# Reading an antibody interface, one swap at a time

Target, an amidohydrolase-related domain-containing protein from a Dehalococcoidia bacterium: MIIEWNAHMFSTDTKRYPFHDKATYIPKPESQSSHPLDEYIARMKKYEIDRAVLVHPEPYGDDHTLALDCVAERPDLFKTTALFYPKDPHAPDKLRTLVKSNQEAIVAFRFHAHEEQRTYLESFKTQMLRNCGKLQVISD

Starting antibody Fv, heavy chain (HC) then light chain (LC): VH: EVQLEESGPELVKPGASVKISCKASGYLDRRVVINWLRQKPGQGLEWIGWVNKGFKGYNEKFKDKATLTADTSSSIVYMHLSSLTSDDNAVYFCTRRDYRDNSDYWGEGTLLTVSS VL: DILMTQTPLSLPVSLGDQASISCRSSQSYRYLFRRNYFEWYLQKPGQSPTLLIYKASNRYSGVPDRFSGSGSGTDFTLKISRVEAEDLGVYYCFQDLNNKSTFGAGTKLEVK

Here is the predicted structure of the unmutated complex.
């Protein structure tokens, strides 16, 4: 069994999957697809990859709609990471809501963080371990 | 609670233009999409176009007929319709869609009558 | 361009009957299993349309469990297990894909 952990998905559908206002970059047009899940599944077959963890891309920010739609379509193949902004005062509630509603789909989360955000991250990690158990925090 | 308030009925002459408004309660951001549609008497629904904070798109059929704009500070979206004929007689709807929670709200519609 | 072909265009029923409405998308390839972009709407006489089913099979809030959606690829079906008087009206299939939206022509559900 081969499991990939480096799959980014970008869609050309900017109506349904808009990039976040805080995006630090916009992906190149050739990295965006009208059918990114179908293209990735075809690549998995070509390289004999059995399952993958989608790495939720920073340009979507804390809007995980594309990644979650992909996991929901093929939960047998995919899980996903999540991303949050630690300085967002609503980030703890957003994370609780997301994990409660999608516990089987989300395997890890990361924060887009600077040095000053590490203290907040440790407090948030403690709160999450009380609620969820096995989720991993991935720092930048 | 989310509500959509469309501007009132319009009666216009052939060749004129009209601007229909849609005021959404709450905040407009890139996640919230306002669609415009029309329904001619006794006919089905036709999608005209969409707008959010920063982007918009059109049905090719309407690209020379309709222009969508948004005032995000007031949460009002406008549809300007030009060169009106009796073929444009319809009820025009705005809708509000949020794909994260799939919430979907429709205005009551704006009746447009182009007199012959 | 995407075409949404809805059948039948008129569906006369007796109250209490099962009803089934079909919709086919003309799109040429299987795009994200299209279930995520497929919806059903009901327009009752004199009212705005209301969402019934999103993502092919999920009932919208307040929609009775006698409504069910199914299908994948290009072929989708709405079923009503026991038609009630408040179910009468025009049903539209809808696809929201690649920054574009398309409605089917509608199916009028009416009493025989």
């Amino acid at each position: 069994m081969i499991i990939e952990w480096n799959a980014h998905m970008f869609s050309t559908d900017t109506k349904r999957y808009p990039f976040h206002d805080k995006a630090t970059y916009i992906p190149k047009p050739e990295s965006q697809s009208s059918h990114p899940l179908d293209e990735y599944i075809a690549r998995m077959k070509k390289y004999e990859i059995d399952r993958a963890v989608l790495v939720h891309p920073e340009p979507y920010g804390d809007d995980h709609t594309l990644a979650l739609d992909c996991v929901a379509e093929r939960p047998d193949l995919f899980k996903t990471t999540a991303l949050f902004y630690p300085k967002d005062p609503h980030a703890p509630d957003k994370l609780r809501t997301l994990v409660k509603s999608n516990q089987e789909a989300i395997v890890a989360f990361r924060f887009h963080a600077h040095e000053e955000q590490r203290t907040y991250l440790e407090s948030f990690k403690t709160q999450m371990l009380r609620n969820c158990g096995k989720l991993q925090v991935i720092s930048d | 609670e989310v509500q959509l308030e469309e501007s009132g009925p319009e009666l216009v002459k052939p060749g004129a233009s009209v601007k229909i408004s849609c005021k959404a309660s709450g905040y407009l951001d890139r996640r919230v999409v306002i669609n415009w549609l029309r329904q001619k008497p006794g006919q089905g629904l036709e999608w005209i176009g969409w707008v959010n904070k920063g982007f918009k798109g059109y049905n090719e059929k309407f690209k020379d007929k309709a222009t969508l704009t948004a005032d995000t500070s007031s949460s009002i979206v406008y549809m300007h319709l030009s060169s009106l004929t009796s073929d444009d007689n319809a009820v025009y709807f705005c809708t509000r869609r949020d794909y994260r929670d799939n919430s979907d709200y429709w205005g009551e519609g704006t009746l447009l009558t182009v007199s012959s | 361009d995407i075409l949404m072909t809805q059948t039948p265009l008129s569906l006369p029923v007796s109250l209490g009957d099962q009803a089934s409405i079909s919709c086919r998308s003309s799109q040429s390839y299987r795009y994200l299993f299209r279930r995520n972009y497929f919806e059903w709407y009901l327009q009752k006489p004199g009212q705005s349309p209301t969402l019934l089913i999103y993502k092919a099979s999920n009932r919208y809030s307040g929609v009775p469990d006698r409504f069910s959606g199914s299908g994948s690829g290009t072929d989708f079906t709405l079923k009503i297990s026991r038609v009630e008087a408040e179910d009468l009206g025009v049903y539209y299939c809808f696809q929201d894909l690649n920054n574009k939206s398309t409605f089917g022509a509608g199916t009028k559900l009416e009493v025989k």

Residues are numbered sequentially along each chain, not by an antibody scheme. Everything here, structures and effects on binding alike, is estimated by computation and has not been tested in the lab.

The site on the target joins a loop, T12 to D21, to S34, H35 and D63 and to helix residues including L37, D38, D69 and E73. In the starting model, HC W50 and Y99 lie against target K15, while LC D96 forms salt bridges with K15 and R16. HC R30 and K53 pair with target D21, and LC K55 pairs with D69. LC L32 and F33 rest on L37, and LC N99 bonds along the loop from T12 to K15.

Each candidate below changes one or two residues of the working design, meaning the best design so far. Try to guess each result before reading it.

## 1. LC F33Y with LC N99D

LC F33 packs against target L37 and E73. LC N99 hydrogen-bonds to the backbone of T12, T14 and K15, and its own backbone bonds to D13. Should F33Y plus N99D be avoided?

Result: Yes, binding is predicted to drop. Y33 turns to S11 and Y17, leaving L37. D99 keeps bonds to T14 and K15 but sits near D13, and two negative charges so close probably repel. The pair was tried together, so the blame can't be divided. The starting design remains the working design.

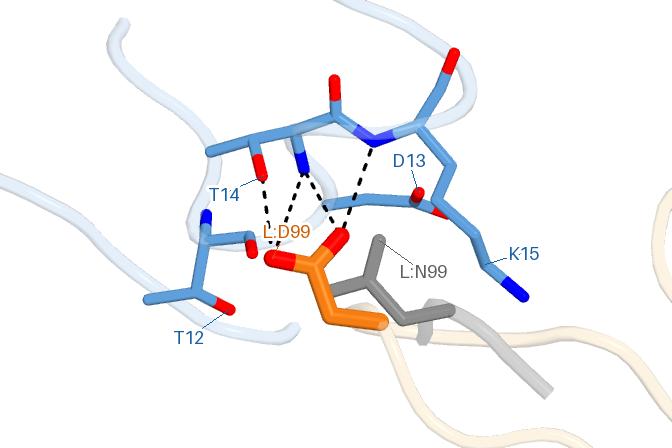
Close-up of LC N99D with target residues T12, D13, T14 and K15; the old side chain is gray, the new one orange and the target's residues blue. These views use one predicted model apiece and draw its polar contacts as dashes; some don't hold up in repeat predictions, and the text doesn't count them.

## 2. HC R31N with LC F33L

HC R31 only grazes target P18. LC F33 lies on L37 and E73. With R31N and F33L, is binding to the target tightened or loosened?

Result: Tightened, according to the model. N31 hydrogen-bonds to D63, and L33 covers L37, D69, C70 and E73. A flexible, greasy leucine probably suits this mixed patch, though N31 may contribute as much. Both swaps carry forward.

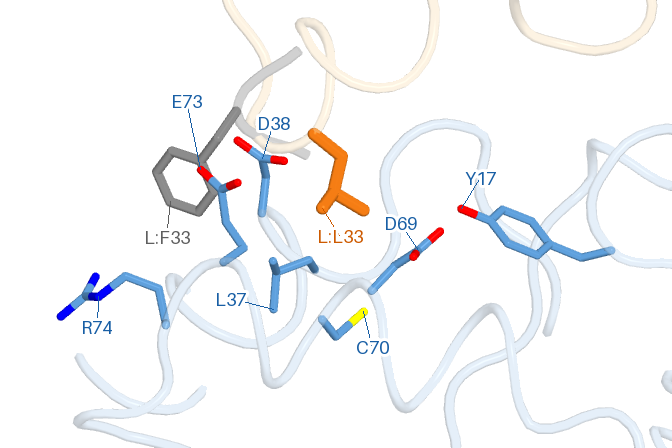
Close-up of LC F33L with target residues Y17, L37, D38, D69, C70, E73 and R74.

## 3. HC Y99E with LC Y31M

HC Y99 packs on target K15 and R16, and LC Y31 packs on H35. Tell me what Y99E and Y31M do to affinity for the target.

Result: They lower it, by a large predicted margin. Neither new side chain can be placed with confidence, so the contacts offer little explanation. One possibility is that E99, despite its favorable charge, can't replace the broad aromatic face that Y99 lays on K15 and R16. The working design stays as it was.

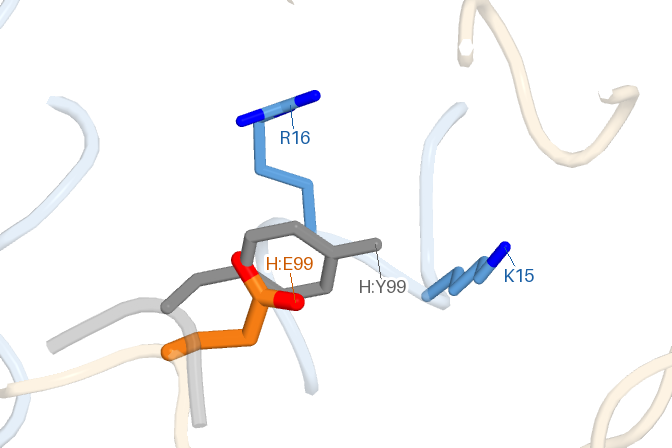
Close-up of HC Y99E, laid onto the earlier design's pose, with target residues K15 and R16.

## 4. LC L32A with LC D96S

LC L32 packs on target L37, D38 and E73, and its backbone bonds to D38. LC D96 forms salt bridges with K15 and R16, plus a backbone bond to R16. Should L32A plus D96S be avoided?

Result: Yes, the predicted binding is worse. A32 just brushes E73. S96 keeps the backbone bond and gains a hydrogen bond to K15, but has no charge to offer. The likely cause is lost greasy contact, lost charge pairing or both; the pair can't tell us which. Neither swap is kept.

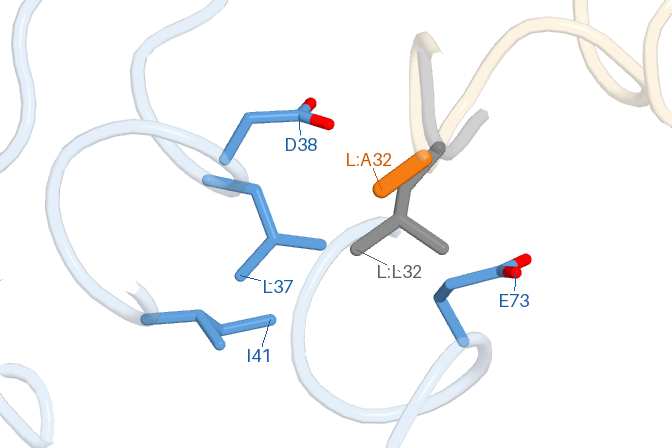
Close-up of LC L32A with target residues L37, D38, I41 and E73.

## 5. HC K53R with LC N36S

HC K53 packs on target D21 and forms a salt bridge with it. LC N36 lies at the edge, scarcely reaching R16 and D69. With K53R and N36S, is binding to the target tightened or loosened?

Result: Seemingly neither; the prediction is about level. R53 holds the salt bridge to D21, and S36 packs on D69. Keeping the positive charge at position 53 probably preserves what matters there. The working design is unchanged.

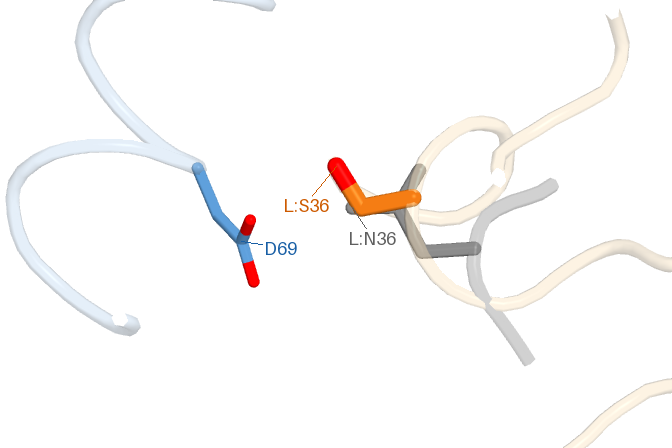
Close-up of LC N36S with target residue D69.

## 6. LC N98Q

LC N98 bonds to target D13 through its backbone and packs on S34. Tell me what N98Q does to affinity for the target.

Result: It leaves predicted affinity about unchanged. Q98 keeps both contacts and adds hydrogen bonds to T12 and to the backbone of S34. Why these extra bonds bring no gain isn't clear from the contacts. N98 stays.

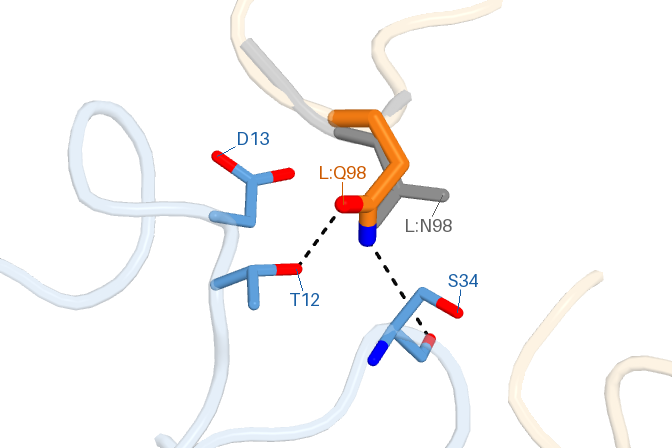
Close-up of LC N98Q with target residues T12, D13 and S34.

## 7. HC V32A with LC Y31H

HC V32 makes no steady contact with the target. LC Y31 packs on H35. Should V32A plus Y31H be avoided?

Result: No, the pair is predicted to improve binding. H31 still packs on H35 and now hydrogen-bonds to the backbone of S34. A32, like V32, touches nothing steadily. The new polar contact is the likelier source of the gain, but V32A was never tried alone. Both swaps join the working design.

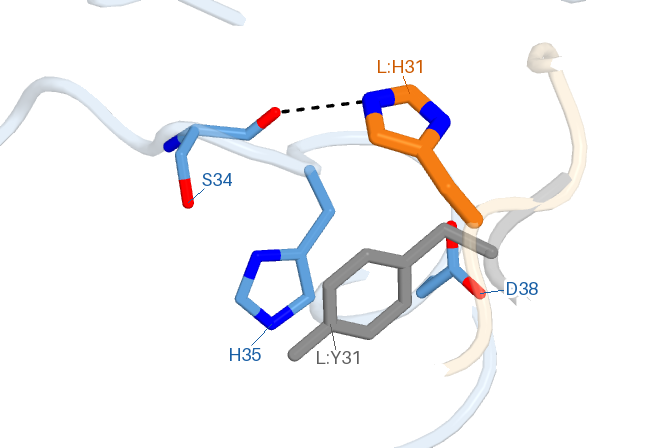
Close-up of LC Y31H with target residues S34, H35 and D38.

## 8. LC L32R with LC S101Q

LC L32 packs on target L37 and D38, with its backbone bonded to D38. LC S101 hydrogen-bonds to K15. With L32R and S101Q, is binding to the target tightened or loosened?

Result: Loosened, the model suggests. R32 reaches further, packing on L37, D38, I41 and E73 and forming a salt bridge with D38. It also comes near K45 and R74, whose matching positive charges may cancel the benefit. Q101, meanwhile, hardly meets K15, so it may share the blame. Neither swap is kept.

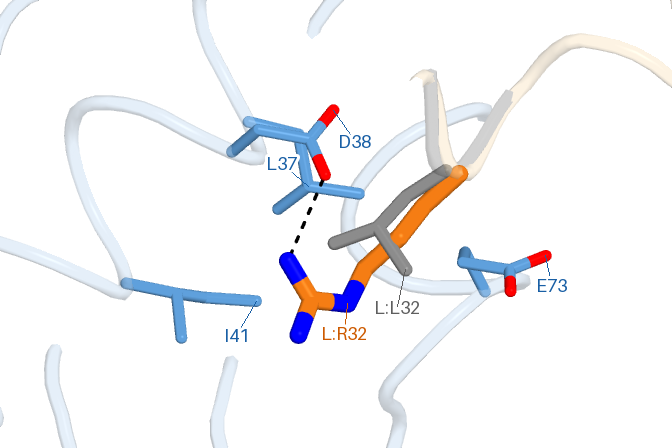
Close-up of LC L32R with target residues L37, D38, I41 and E73.

## 9. HC R100Y with LC Y37D

HC R100 packs on target D63. LC Y37 packs on R16 and hydrogen-bonds to Y17. Tell me what R100Y and Y37D do to affinity for the target.

Result: They lower it, with a large predicted loss. Y100 still packs on D63, but D37 barely reaches R16 and loses Y17. Giving up the aromatic ring at position 37 probably hurts, although Y100 also removes a positive charge beside D63. The working design stands.

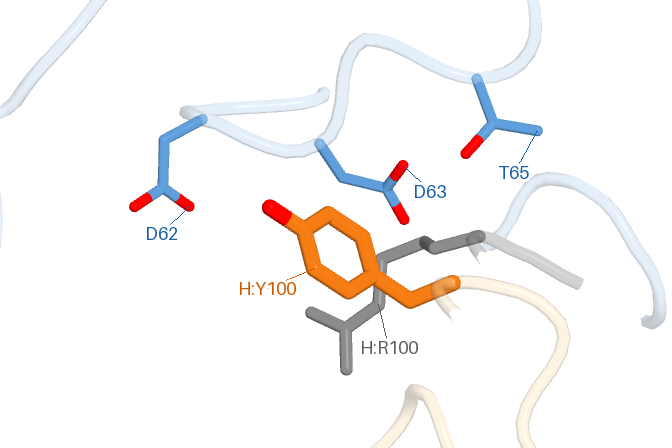
Close-up of HC R100Y with target residues D62, D63 and T65.

## 10. HC R100Y with LC N99R

HC R100 again starts packed on target D63. LC N99 holds the T12 to K15 loop through several hydrogen bonds. Should R100Y plus N99R be avoided?

Result: Yes, predicted binding falls far. Y100 now only skims D63 and T65, and R99 finds no steady partner. The long, charged arginine probably can't reproduce the compact bonding of N99, but this pair doesn't isolate either swap. Both are dropped.

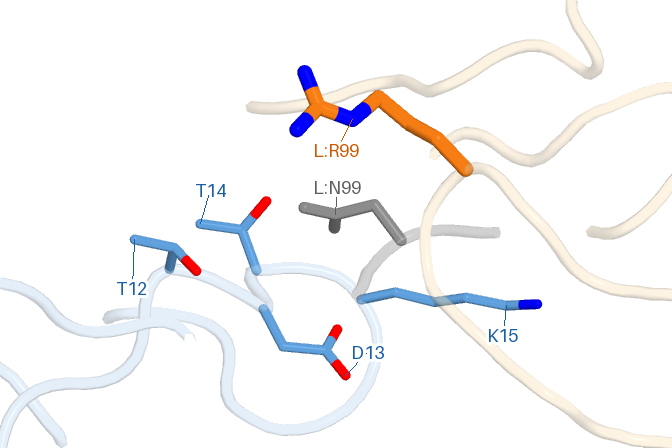
Close-up of LC N99R with target residues T12, D13, T14 and K15.

## 11. LC N98Q, on the current working design

This swap returns, now with LC H31 nearby. LC N98 bonds to target D13 through its backbone. With N98Q, is binding to the target tightened or loosened?

Result: Loosened, by the model's estimate. Q98 again bonds to T12, D13 and the backbone of S34, but H31 loses its own bond to that S34 backbone. LC L32 also loses its contacts with L37 and D38. Q98 and H31 may be competing for the same spot. N98 stays.

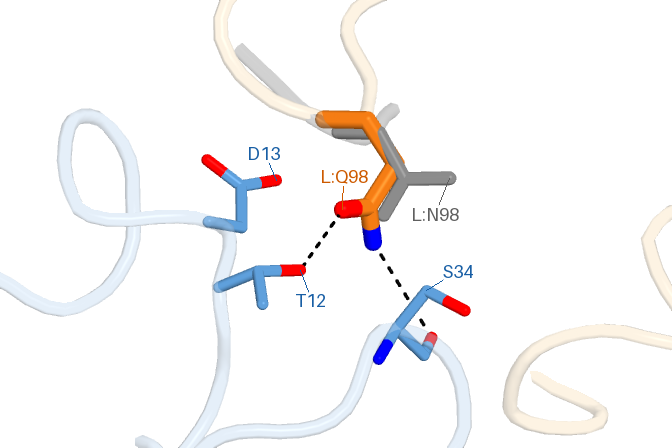
Close-up of LC N98Q with target residues T12, D13 and S34.

## 12. HC F55E

HC F55 makes no steady contact with the target. Tell me what F55E does to affinity for the target.

Result: It raises it, the model predicts. E55 hydrogen-bonds to T14. A polar side chain probably suits this polar neighbor better than an idle aromatic ring. As the only change, F55E gets the credit, and it carries forward.

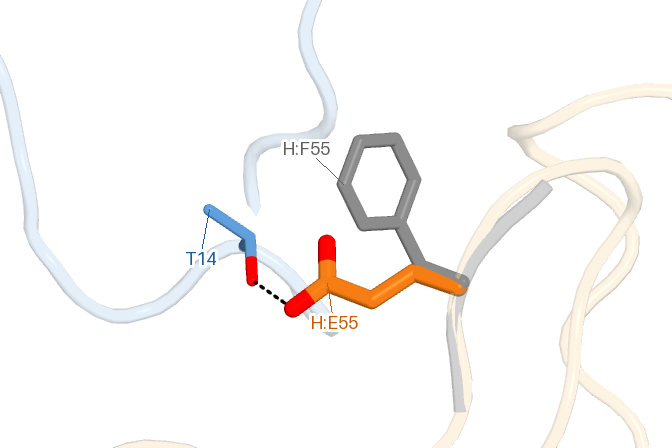
Close-up of HC F55E with target residue T14.

## 13. HC R100N with LC L32V

HC R100 packs on target D63. LC L32 packs on L37 and D38, and its backbone bonds to D38. Should R100N plus L32V be avoided?

Result: Yes, a large drop in binding is predicted. N100 still packs on D63 and V32 on L37 and D38, but the backbone bond to D38 disappears, as does HC Y99's packing on K15. Losing the positive charge beside D63 may matter, though V32 could be equally responsible. Neither swap is kept.

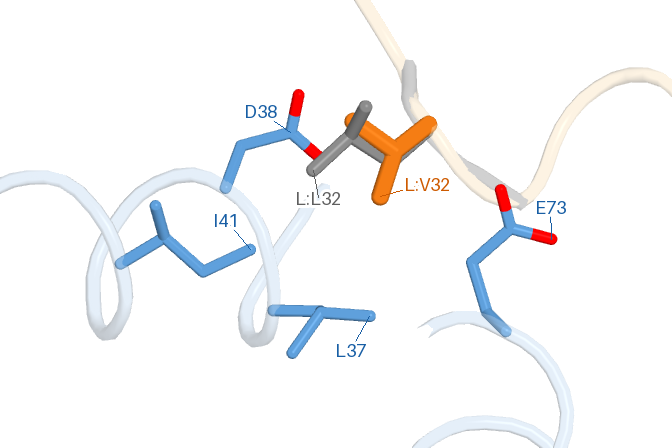
Close-up of LC L32V with target residues L37, D38, I41 and E73.

## 14. LC L33V with LC L97Y

LC L33 packs on target L37, D69 and E73. LC L97 scarcely meets D13. With L33V and L97Y, is binding to the target tightened or loosened?

Result: Seemingly neither, as predicted binding is about the same. V33 loses steady contact, while Y97 packs on S34 and hydrogen-bonds to its backbone. H31 gives up its bond there. Gains and losses may simply offset each other. The working design is unchanged.

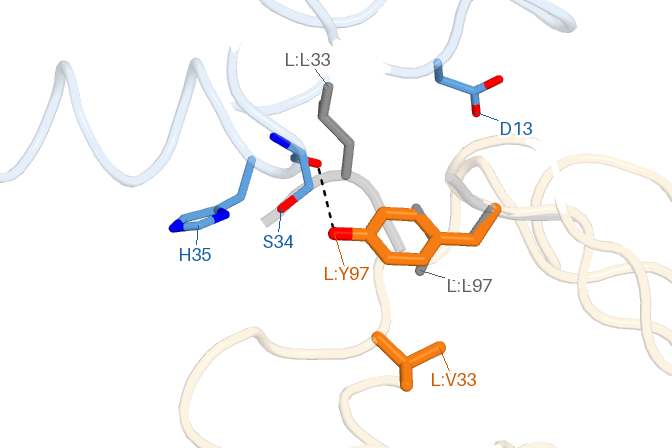
Close-up of LC L33V and LC L97Y, the old binder laid onto the new pose, with target residues D13, S34 and H35.

## 15. HC R30E with LC N98Q

HC R30 packs on target P18, H20 and D21 and forms a salt bridge with D21. LC N98 bonds to D13 through its backbone and packs on S34. Tell me what R30E and N98Q do to affinity for the target.

Result: They lower it, according to the prediction. E30 hydrogen-bonds to H20 but places a negative charge near D21, where attraction probably turns to repulsion. Q98 keeps its neighbors and adds a bond to T12, yet may still contribute to the loss. Both swaps are dropped.

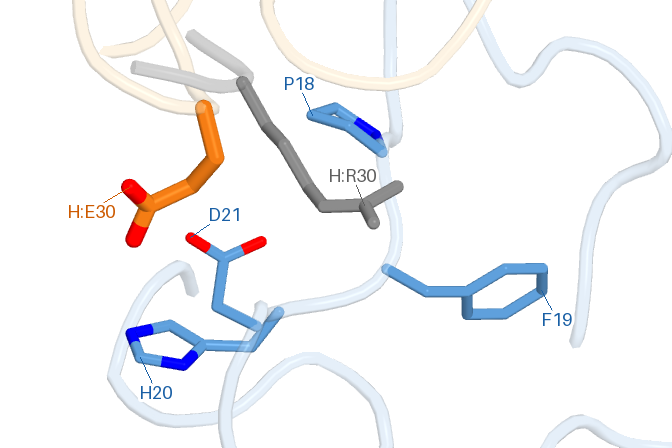
Close-up of HC R30E with target residues P18, F19, H20 and D21.

## 16. HC Y99D with LC Y29F

HC Y99 packs on target K15 and R16. LC Y29 only just touches H35. Should Y99D plus Y29F be avoided?

Result: Yes, binding is predicted to fall far. D99 forms a salt bridge with R16, but the packing on K15 and R16 is gone. F29 touches H35 as lightly as before. The lost aromatic surface probably outweighs the new charge pairing. The working design stays as it was.

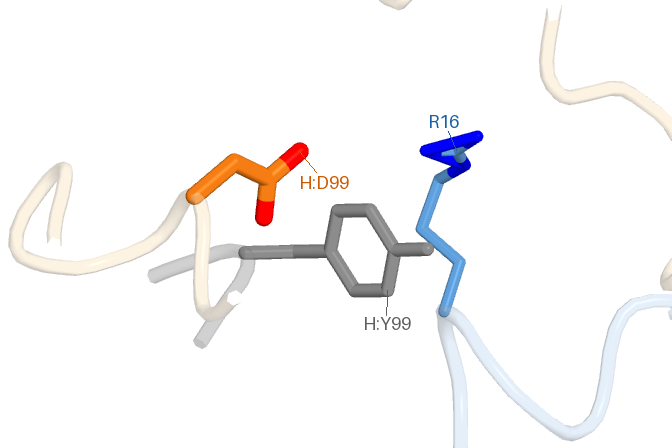
Close-up of HC Y99D, the old binder laid onto the new pose, with target residue R16.

## The final design

The overall best is the candidate from trial 12, carrying HC R31N, V32A and F55E with LC Y31H and F33L. It is predicted to bind far better than the start.

Final design, HC then LC: VH: EVQLEESGPELVKPGASVKISCKASGYLDRNAVINWLRQKPGQGLEWIGWVNKGEKGYNEKFKDKATLTADTSSSIVYMHLSSLTSDDNAVYFCTRRDYRDNSDYWGEGTLLTVSS VL: DILMTQTPLSLPVSLGDQASISCRSSQSYRHLLRRNYFEWYLQKPGQSPTLLIYKASNRYSGVPDRFSGSGSGTDFTLKISRVEAEDLGVYYCFQDLNNKSTFGAGTKLEVK

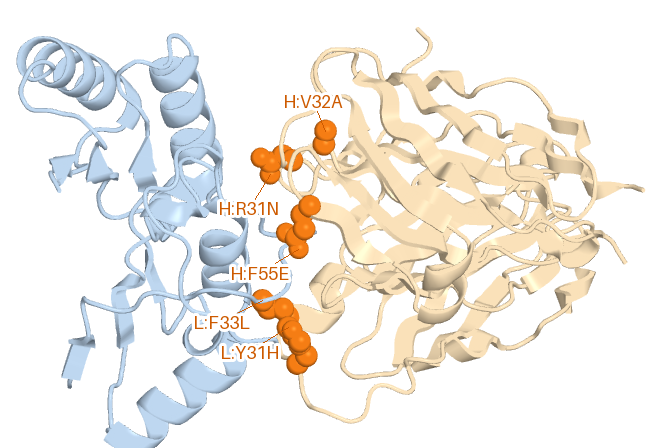
The whole final complex, target pale blue and binder pale orange, with the side chains that differ from the start as orange spheres.

## What this target wants from a binder

The predictions favor an aromatic residue at HC 99, over target K15 and R16. Both acids tried there come with large losses, though each had a partner swap. LC D96 supplies the negative charge for those two basic residues; its one replacement, serine, also came in a losing pair.

Near the target's acids, positive charge looks useful: HC R30 and K53 at D21, and HC R100 by D63. Arginine also serves at 53, while every candidate replacing R100 fares far worse, always alongside another swap.

On the helix, LC 32 favors leucine: alanine, arginine and valine all appear in losing pairs. LC 33 also seems to suit leucine, but less strictly, since valine breaks even alongside L97Y.

Along the loops, small or polar side chains that bond well are favored: LC N99 from T12 to K15, LC H31 at S34 and HC E55 at T14. LC N98 is best left alone once H31 is present. Avoid acids beside D13 or D21, and don't assume that an added hydrogen bond or salt bridge will repay the packing it displaces.